Tuning a minibinder against a Complex 1 LYR domain protein

A leucine sits at the centre of this binding site, a greasy spot on a helix studded with arginines. It belongs to our target, a Complex 1 LYR protein domain-containing protein from Auriculariales.

Target sequence: MHRPLSGIQREALALYRRALRMVRTKPPATRDHFLALVRSHFRTQAHAVSPRNVSAVEYLMRRTQRTLEGWEDDGVRDVGVTPDMTTGRRK

Starting minibinder, 65 residues: DEEEEEKEDELEDKLLDSYEKVMEESEDSDDDDFIRELFLIFLDIFENVFEDPSAVEKILSILEQ

Backbone model:
Amino acid sequence: MHRPLSGIQREALALYRRALRMVRTKPPATRDHFLALVRSHFRTQAHAVSPRNVSAVEYLMRRTQRTLEGWEDDGVRDVGVTPDMTTGRRK
Amino acid sequence: DEEEEEKEDELEDKLLDSYEKVMEESEDSDDDDFIRELFLIFLDIFENVFEDPSAVEKILSILEQ
Repeated sequence: MHRPLSGIQREALALYRRALRMVRTKPPATRDHFLALVRSHFRTQAHAVSPRNVSAVEYLMRRTQRTLEGWEDDGVRDVGVTPDMTTGRRK
Repeated sequence: DEEEEEKEDELEDKLLDSYEKVMEESEDSDDDDFIRELFLIFLDIFENVFEDPSAVEKILSILEQ
């Protein structure tokens, strides 16, 4: 048994609201990186599966939620520059 | 400001409720493209609200028609 499509889609959109609020918590210098990542992530996933496939949407939403919980960590200061910063921090 | 935060939460919840209601009316649709586009439009709406919270009341007024 699965949840109604309307409820799952509402939760997916609510997750986007939460992601945008996460962006507001980030340093101004990296805030645009987080915003770009969030925008891209949700739009990519919206095209990756049929929006009527409740199980697939639910799975992607749960994975996104776990990723977002990581981004919300105060220690996470940059995501779109992390590879560049990691290259500069080889030591 | 606590009053602005509470109003923003309430209005955003109304946006979510409005989306859910439209989806309920569209659940029988066979058109994946329509359902996907509706979701993408609401992503854009939340981005506008993120950049300008005062816009949400205008958007809700349009949706409630």

That leucine is the target's Leu13. Two binder helices lie across it, while the binder's acidic side chains reach for the surrounding arginines. All structures and binding effects here are computed, and would need experiments to confirm them.

Each round mutates the parent sequence, meaning the best binder so far. Mutations carry forward only if the variant is predicted to improve on it.

1. Q: Binder Asp33, in the second helix, makes no lasting target contact. Is Asp33Glu predicted to be affinity-enhancing, affinity-reducing or affinity-neutral? A: Affinity-neutral in the model. The longer acid also stays clear of the target, which probably explains why little changes.

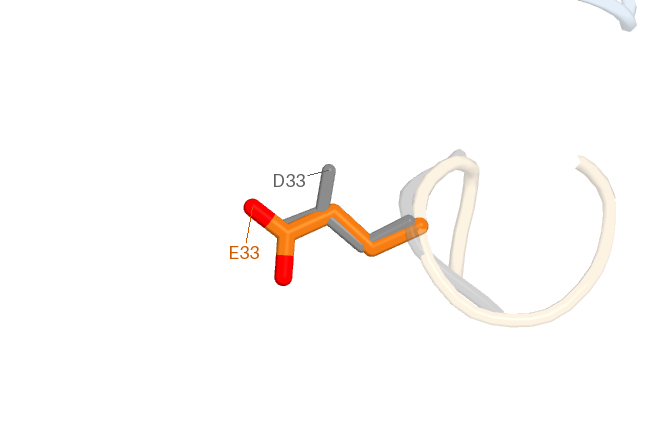
Asp33Glu, old side chain gray and new one orange, with no target residue (blue in other close-ups) near enough to draw. Throughout, dashed lines are the polar contacts of just the one model drawn; some don't hold up in repeat predictions, and the text doesn't count them.

2. Q: Binder Glu12, in the first helix, forms salt bridges with target Arg17 and Arg21. Where does Glu12Gln land relative to the parent sequence? A: On par, by prediction. Glutamine loses the bridges but still rests against Arg17 and hydrogen-bonds to it, which may compensate.

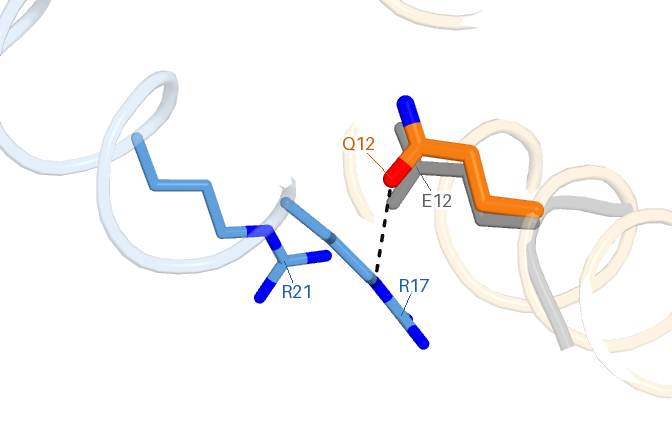
Glu12Gln beside target Arg17 and Arg21.

3. Q: Binder Glu8, early in the first helix, pairs with target Arg24. Does Glu8Phe leave binding intact? A: No, predicted binding falls sharply. The ring finds no steady partner, the binder shifts, and its Glu12 and Asp13 lose bridges to target Arg21 and Arg17, respectively. The original charge pair may hold this helix in register.

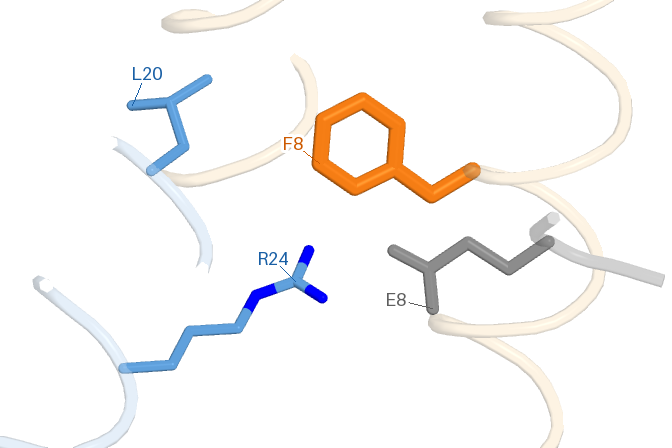
Glu8Phe with target Leu20 and Arg24.

4. Q: Binder Phe50, in a loop after the second helix, touches target Leu20, Val23 and Arg24, its backbone hydrogen-bonding to that arginine. How should we categorise Phe50His? A: Affinity-enhancing in the prediction, so it joins the parent sequence. Histidine keeps only the packing against Arg24, while binder Asp32 gains packing against target Ser50. A smaller, polar ring may suit this charged edge, though the contacts do not clearly explain the gain.

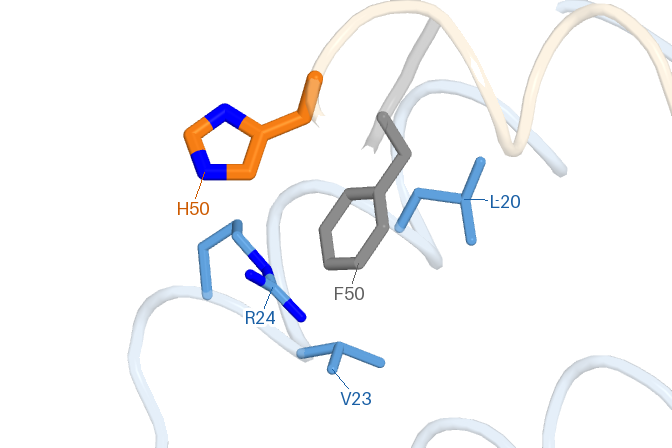
Phe50His with target Leu20, Val23 and Arg24.

5. Q: Binder Leu16 nestles against target Arg10, Leu13 and Ala14; binder Asp17 bridges to Arg10, and binder Glu51 has no steady partner. Where does Leu16Val/Asp17Glu/Glu51Leu land? A: Far below the parent sequence, with no reliable predicted complex. Valine is shorter and less comfortable in helices than leucine, a possible cause that this combination cannot isolate.

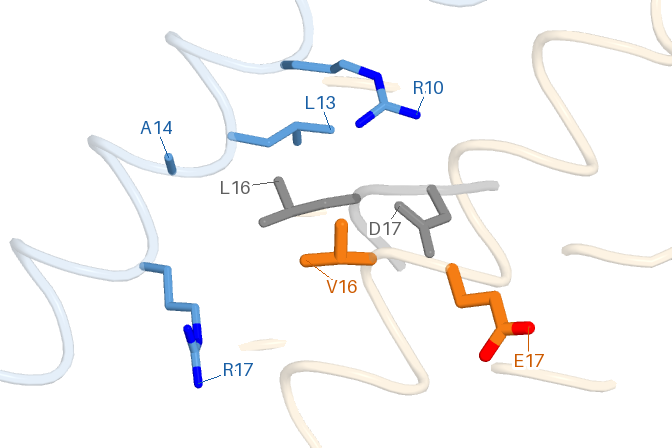
Leu16Val/Asp17Glu with target Arg10, Leu13, Ala14 and Arg17.

6. Q: Binder Asp33 still has no stable target contact. Does Asp33Glu leave binding intact with His50 present? A: Yes, predicted binding is essentially untouched. Glu33 stays off the interface, and small adjustments elsewhere, including a hydrogen bond from binder His50 to target Arg24, bring no net benefit.

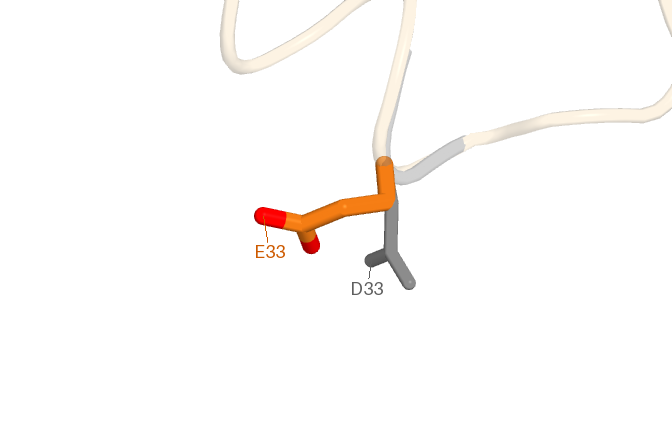
Asp33Glu, with no target residue close enough to show.

7. Q: Binder Tyr19 hydrogen-bonds to target Gln9 and, like binder Phe39, covers target Leu13. Binder Leu43 meets target Tyr16 and Arg43. Which category fits Tyr19Ser/Phe39Leu/Leu43Met? A: Strongly affinity-reducing in the model, which cannot place the binder with confidence. Removing both aromatic rings plausibly hollows out the core, although no single mutation can be blamed.

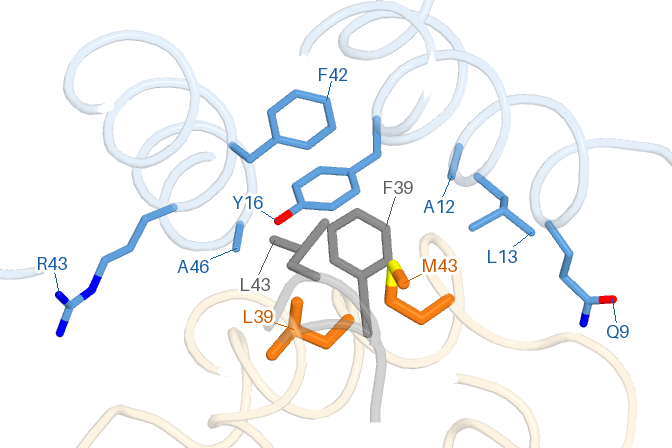
Phe39Leu/Leu43Met among target residues including Ala12, Leu13, Tyr16 and Arg43.

8. Q: Binder Tyr19 lies against target Gln9, Arg10 and Leu13, and binder Leu43 against target Tyr16 and Arg43. Asp31, in the binder's connecting loop, has no regular partner. Where does Tyr19Phe/Asp31Ser/Leu43Met land? A: Above the parent sequence in predicted binding, and all three mutations carry forward. Phe19 keeps the packing without the hydrogen bond, Ser31 grazes target Arg52, and Met43 meets the target's Tyr16 and Phe42. Credit cannot be divided, but Met43's presence here suggests that round 7 suffered from its other mutations.

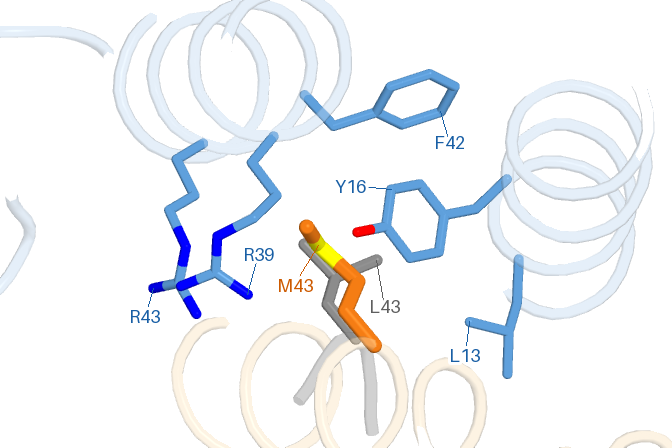
Leu43Met with target Leu13, Tyr16, Arg39, Phe42 and Arg43.

9. Q: Binder Glu12 pairs with target Arg17 and Arg21, binder Met23 covers target Leu5, Ser6 and Gln9, and binder Ile35 rests on target Pro51 and Arg52. Does Glu12Gln/Met23Ile/Ile35Ala leave binding intact? A: No, it impairs predicted binding. Gln12 again trades bridges for a hydrogen bond, Ile23 loses Gln9, and Ala35 loses Arg52. Since Glu12Gln was neutral earlier, thinner packing seems the likelier cause.

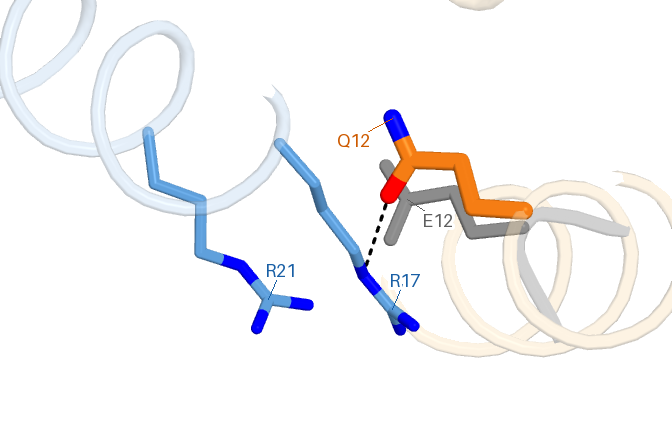
Glu12Gln with target Arg17 and Arg21.

10. Q: Binder Ser26 has no steady contact, while binder Ile35 touches target Pro51 and Arg52. Binder Glu47 hydrogen-bonds to target Tyr16 and bridges to target Arg39. How does Ser26Asp/Ile35Trp/Glu47Ile classify? A: Affinity-reducing, as computed. Asp26 stays unengaged, Trp35 additionally reaches target Leu5, and Ile47 retains some packing but neither polar link. The added bulk may not repay those losses.

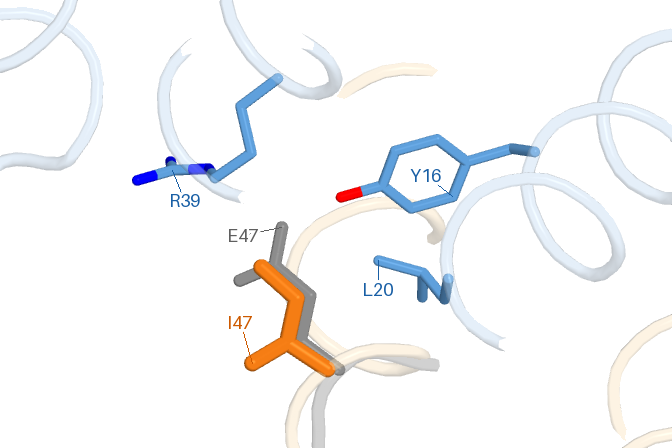
Glu47Ile with target Tyr16, Leu20 and Arg39.

11. Q: Binder Glu8 and Glu20 pair with target Arg24 and Arg10, respectively, and binder Arg36 hydrogen-bonds to the target backbone at Ala46 and Val49. Where does Glu8Trp/Glu20Ile/Arg36Asn land? A: Far below the parent sequence in the prediction. Trp8 and Ile20 touch their arginines without pairing charges, and the shorter Asn36 merely leans on target Pro51. Lost polar links probably matter, even though binder Glu5 picks up Arg24.

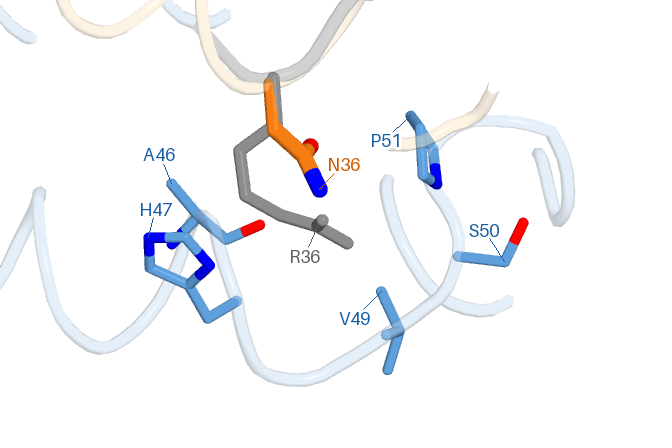
Arg36Asn with target Ala46, His47, Val49, Ser50 and Pro51.

12. Q: Binder Ile35, early in the second helix, sits against the target's Pro51 and Arg52 loop. Does Ile35Ala alone leave binding intact? A: No, predicted binding is badly impaired, and no trustworthy arrangement emerges. Alanine is probably too small to fill this space. Why round 9 suffered less with the same mutation is unclear.

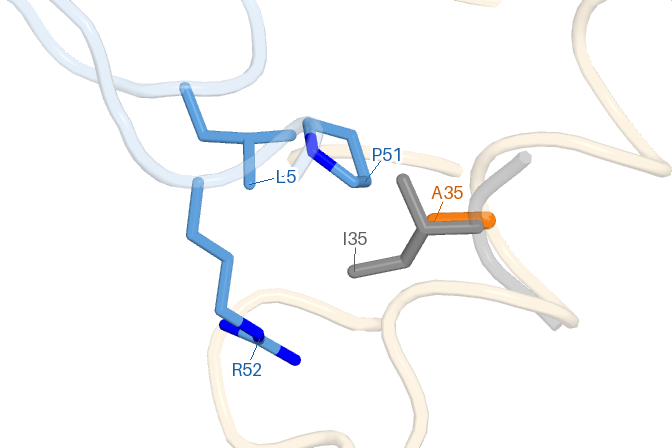
Ile35Ala laid onto the earlier design's pose, with target Leu5, Pro51 and Arg52.

13. Q: Binder Asp28 brushes target Arg52, binder Leu40 touches target Arg43, and binder Phe46 covers target Leu13 and Arg17. How should we categorise Asp28Trp/Leu40Tyr/Phe46Trp? A: Severely affinity-reducing by prediction, leaving the binder's position uncertain. The larger side chains may crowd the interface, but their effects cannot be separated.

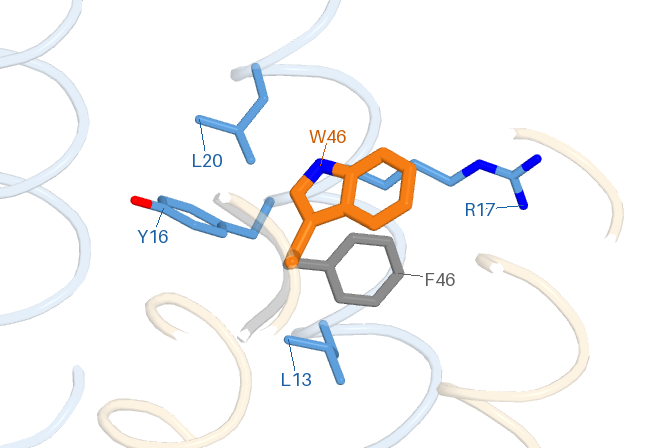
Phe46Trp overlaid on the earlier design's pose, with target Leu13, Tyr16, Arg17 and Leu20.

14. Q: Binder Glu12 bridges to target Arg17 and Arg21, while binder Leu16 and Phe46 flank target Leu13. Where does Glu12Trp/Leu16Trp/Phe46Asp land? A: Far below the parent sequence, without a credible modelled complex. Forcing both bulk and charge against a hydrophobic patch is a plausible cause.

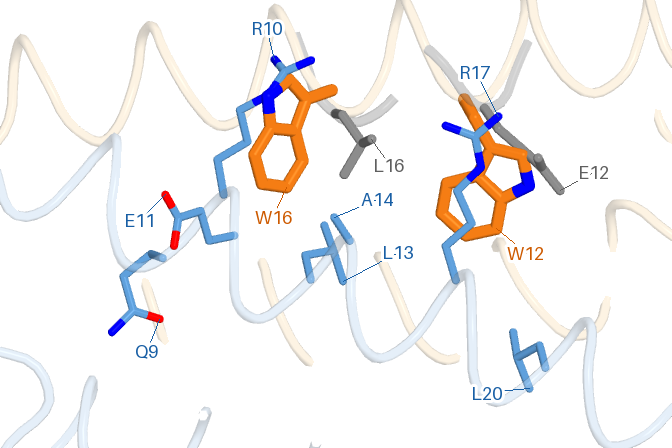
Glu12Trp/Leu16Trp on the earlier design's pose, with target residues including Arg10, Leu13, Ala14 and Arg17.

15. Q: Binder Asp9 pairs with target Arg17 and Arg21, binder Glu20 with target Arg10, and binder Glu47 with target Arg39. Does Asp9Lys/Glu20Leu/Glu47Tyr leave binding intact? A: No, computed binding drops steeply, and the new contacts cannot be assigned reliably. Removing acids and adding lysine probably spoils the charge match with this positive surface.

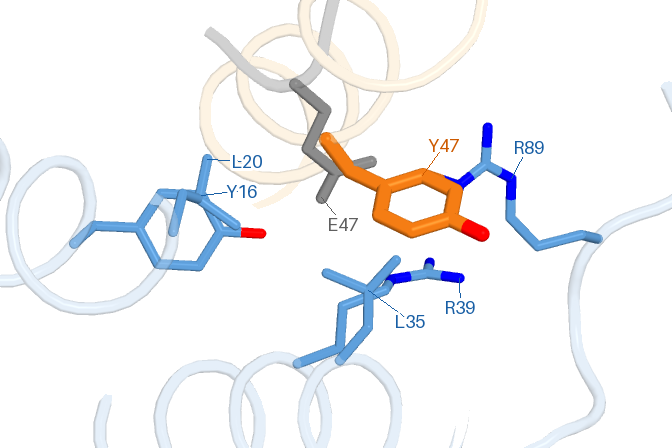
Glu47Tyr with target residues including Tyr16, Leu20 and Arg39.

16. Q: Binder Asp30, in the connecting loop, hydrogen-bonds through its backbone to target Arg52. Which category fits Asp30Glu? A: Strongly affinity-reducing in the prediction, with no dependable placement. The charge is unchanged, and the backbone contact does not explain the loss. Aspartate may help shape the loop.

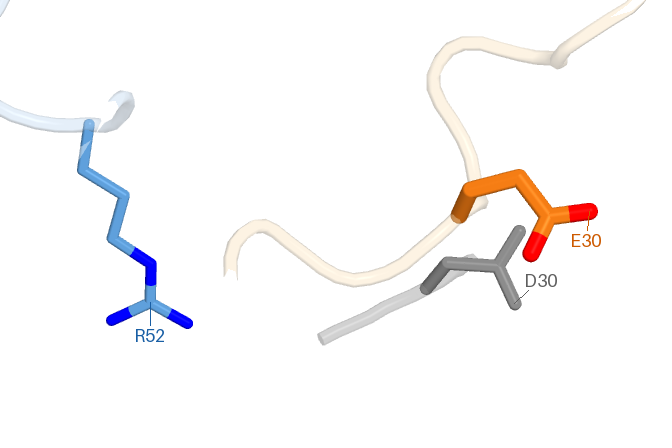
Asp30Glu beside target Arg52.

17. Q: Binder Asp17 bridges to target Arg10, while binder Asp30 and Ile35 both contact target Arg52. Where does Asp17Gly/Asp30Phe/Ile35Glu land? A: Far below the parent sequence, as modelled. Gly17 hardly reaches Arg10, Phe30 keeps the backbone bond, and Glu35 swaps packing for a bridge to Arg52. That bridge apparently cannot offset the combined losses, and glycine may also loosen the helix.

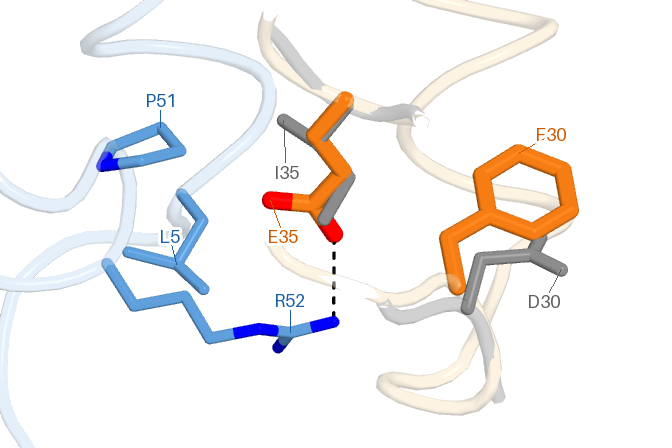
Asp30Phe/Ile35Glu with target Leu5, Pro51 and Arg52.

18. Q: The binder's own Phe42, in the second helix, presses on target Leu13. Does Phe42Leu leave binding intact? A: No, predicted binding is much weaker. Leucine still touches Leu13, but binder Phe46 loses target Arg17 and binder Leu16 loses its backbone bond to target Arg10. The ring may brace neighbouring parts of the interface.

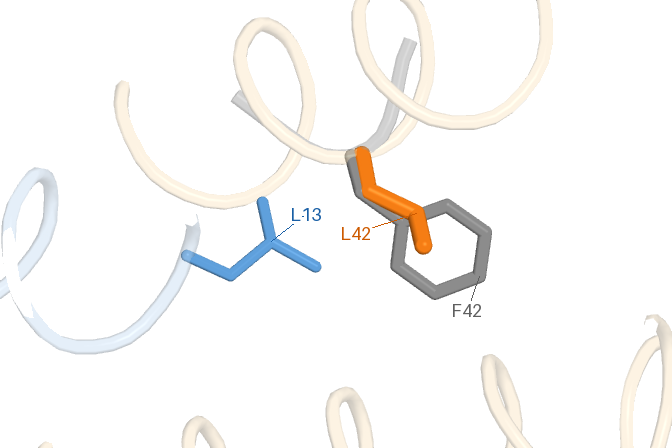
Binder Phe42Leu with target Leu13.

19. Q: Binder Phe46, one turn along, lies against target Leu13 and Arg17. How does Phe46Leu classify? A: Affinity-neutral by prediction, so the parent sequence stands. Leucine keeps both partners, suggesting that a moderately sized hydrophobic side chain suffices here.

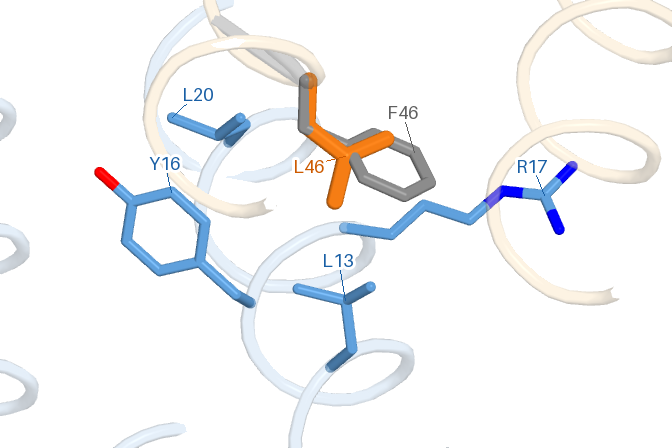
Phe46Leu with target Leu13, Tyr16, Arg17 and Leu20.

The best design overall carries Tyr19Phe/Asp31Ser/Leu43Met/Phe50His, from rounds 4 and 8. It is predicted to bind far better than the start, with a confidently modelled interface.

Final sequence: DEEEEEKEDELEDKLLDSFEKVMEESEDSDSDDFIRELFLIFMDIFENVHEDPSAVEKILSILEQ

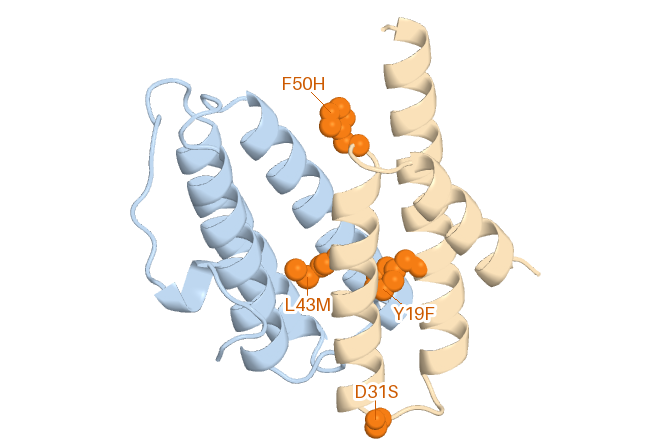
The whole final complex, target pale blue and binder pale orange, with side chains that differ from the start as orange spheres.

So what does this target want? The predictions favor a hydrophobic cover over its Leu13, built from binder Leu16, Phe19, Phe39, Phe42 and Phe46. Binder position 42 prefers its ring to leucine, whereas 46 accepts either, and 19 can do without a hydroxyl. Binder Met43 fits beside target Tyr16, though its benefit is never isolated, and histidine beats phenylalanine at binder position 50, next to target Arg24.

Around that core, the predictions favor acids facing the target's arginines. The evidence is clearest for binder Glu8, comes only from combined mutations for Asp9, Asp17, Glu20 and Glu47, and allows glutamine at position 12. Near the target's Pro51 and Arg52 loop, they favor keeping binder Asp30, Ile35 and probably Arg36. They argue against shrinking Ile35 or the binder's Phe42, lengthening Asp30, crowding the core with tryptophan, and trading the acidic rim for hydrophobic side chains.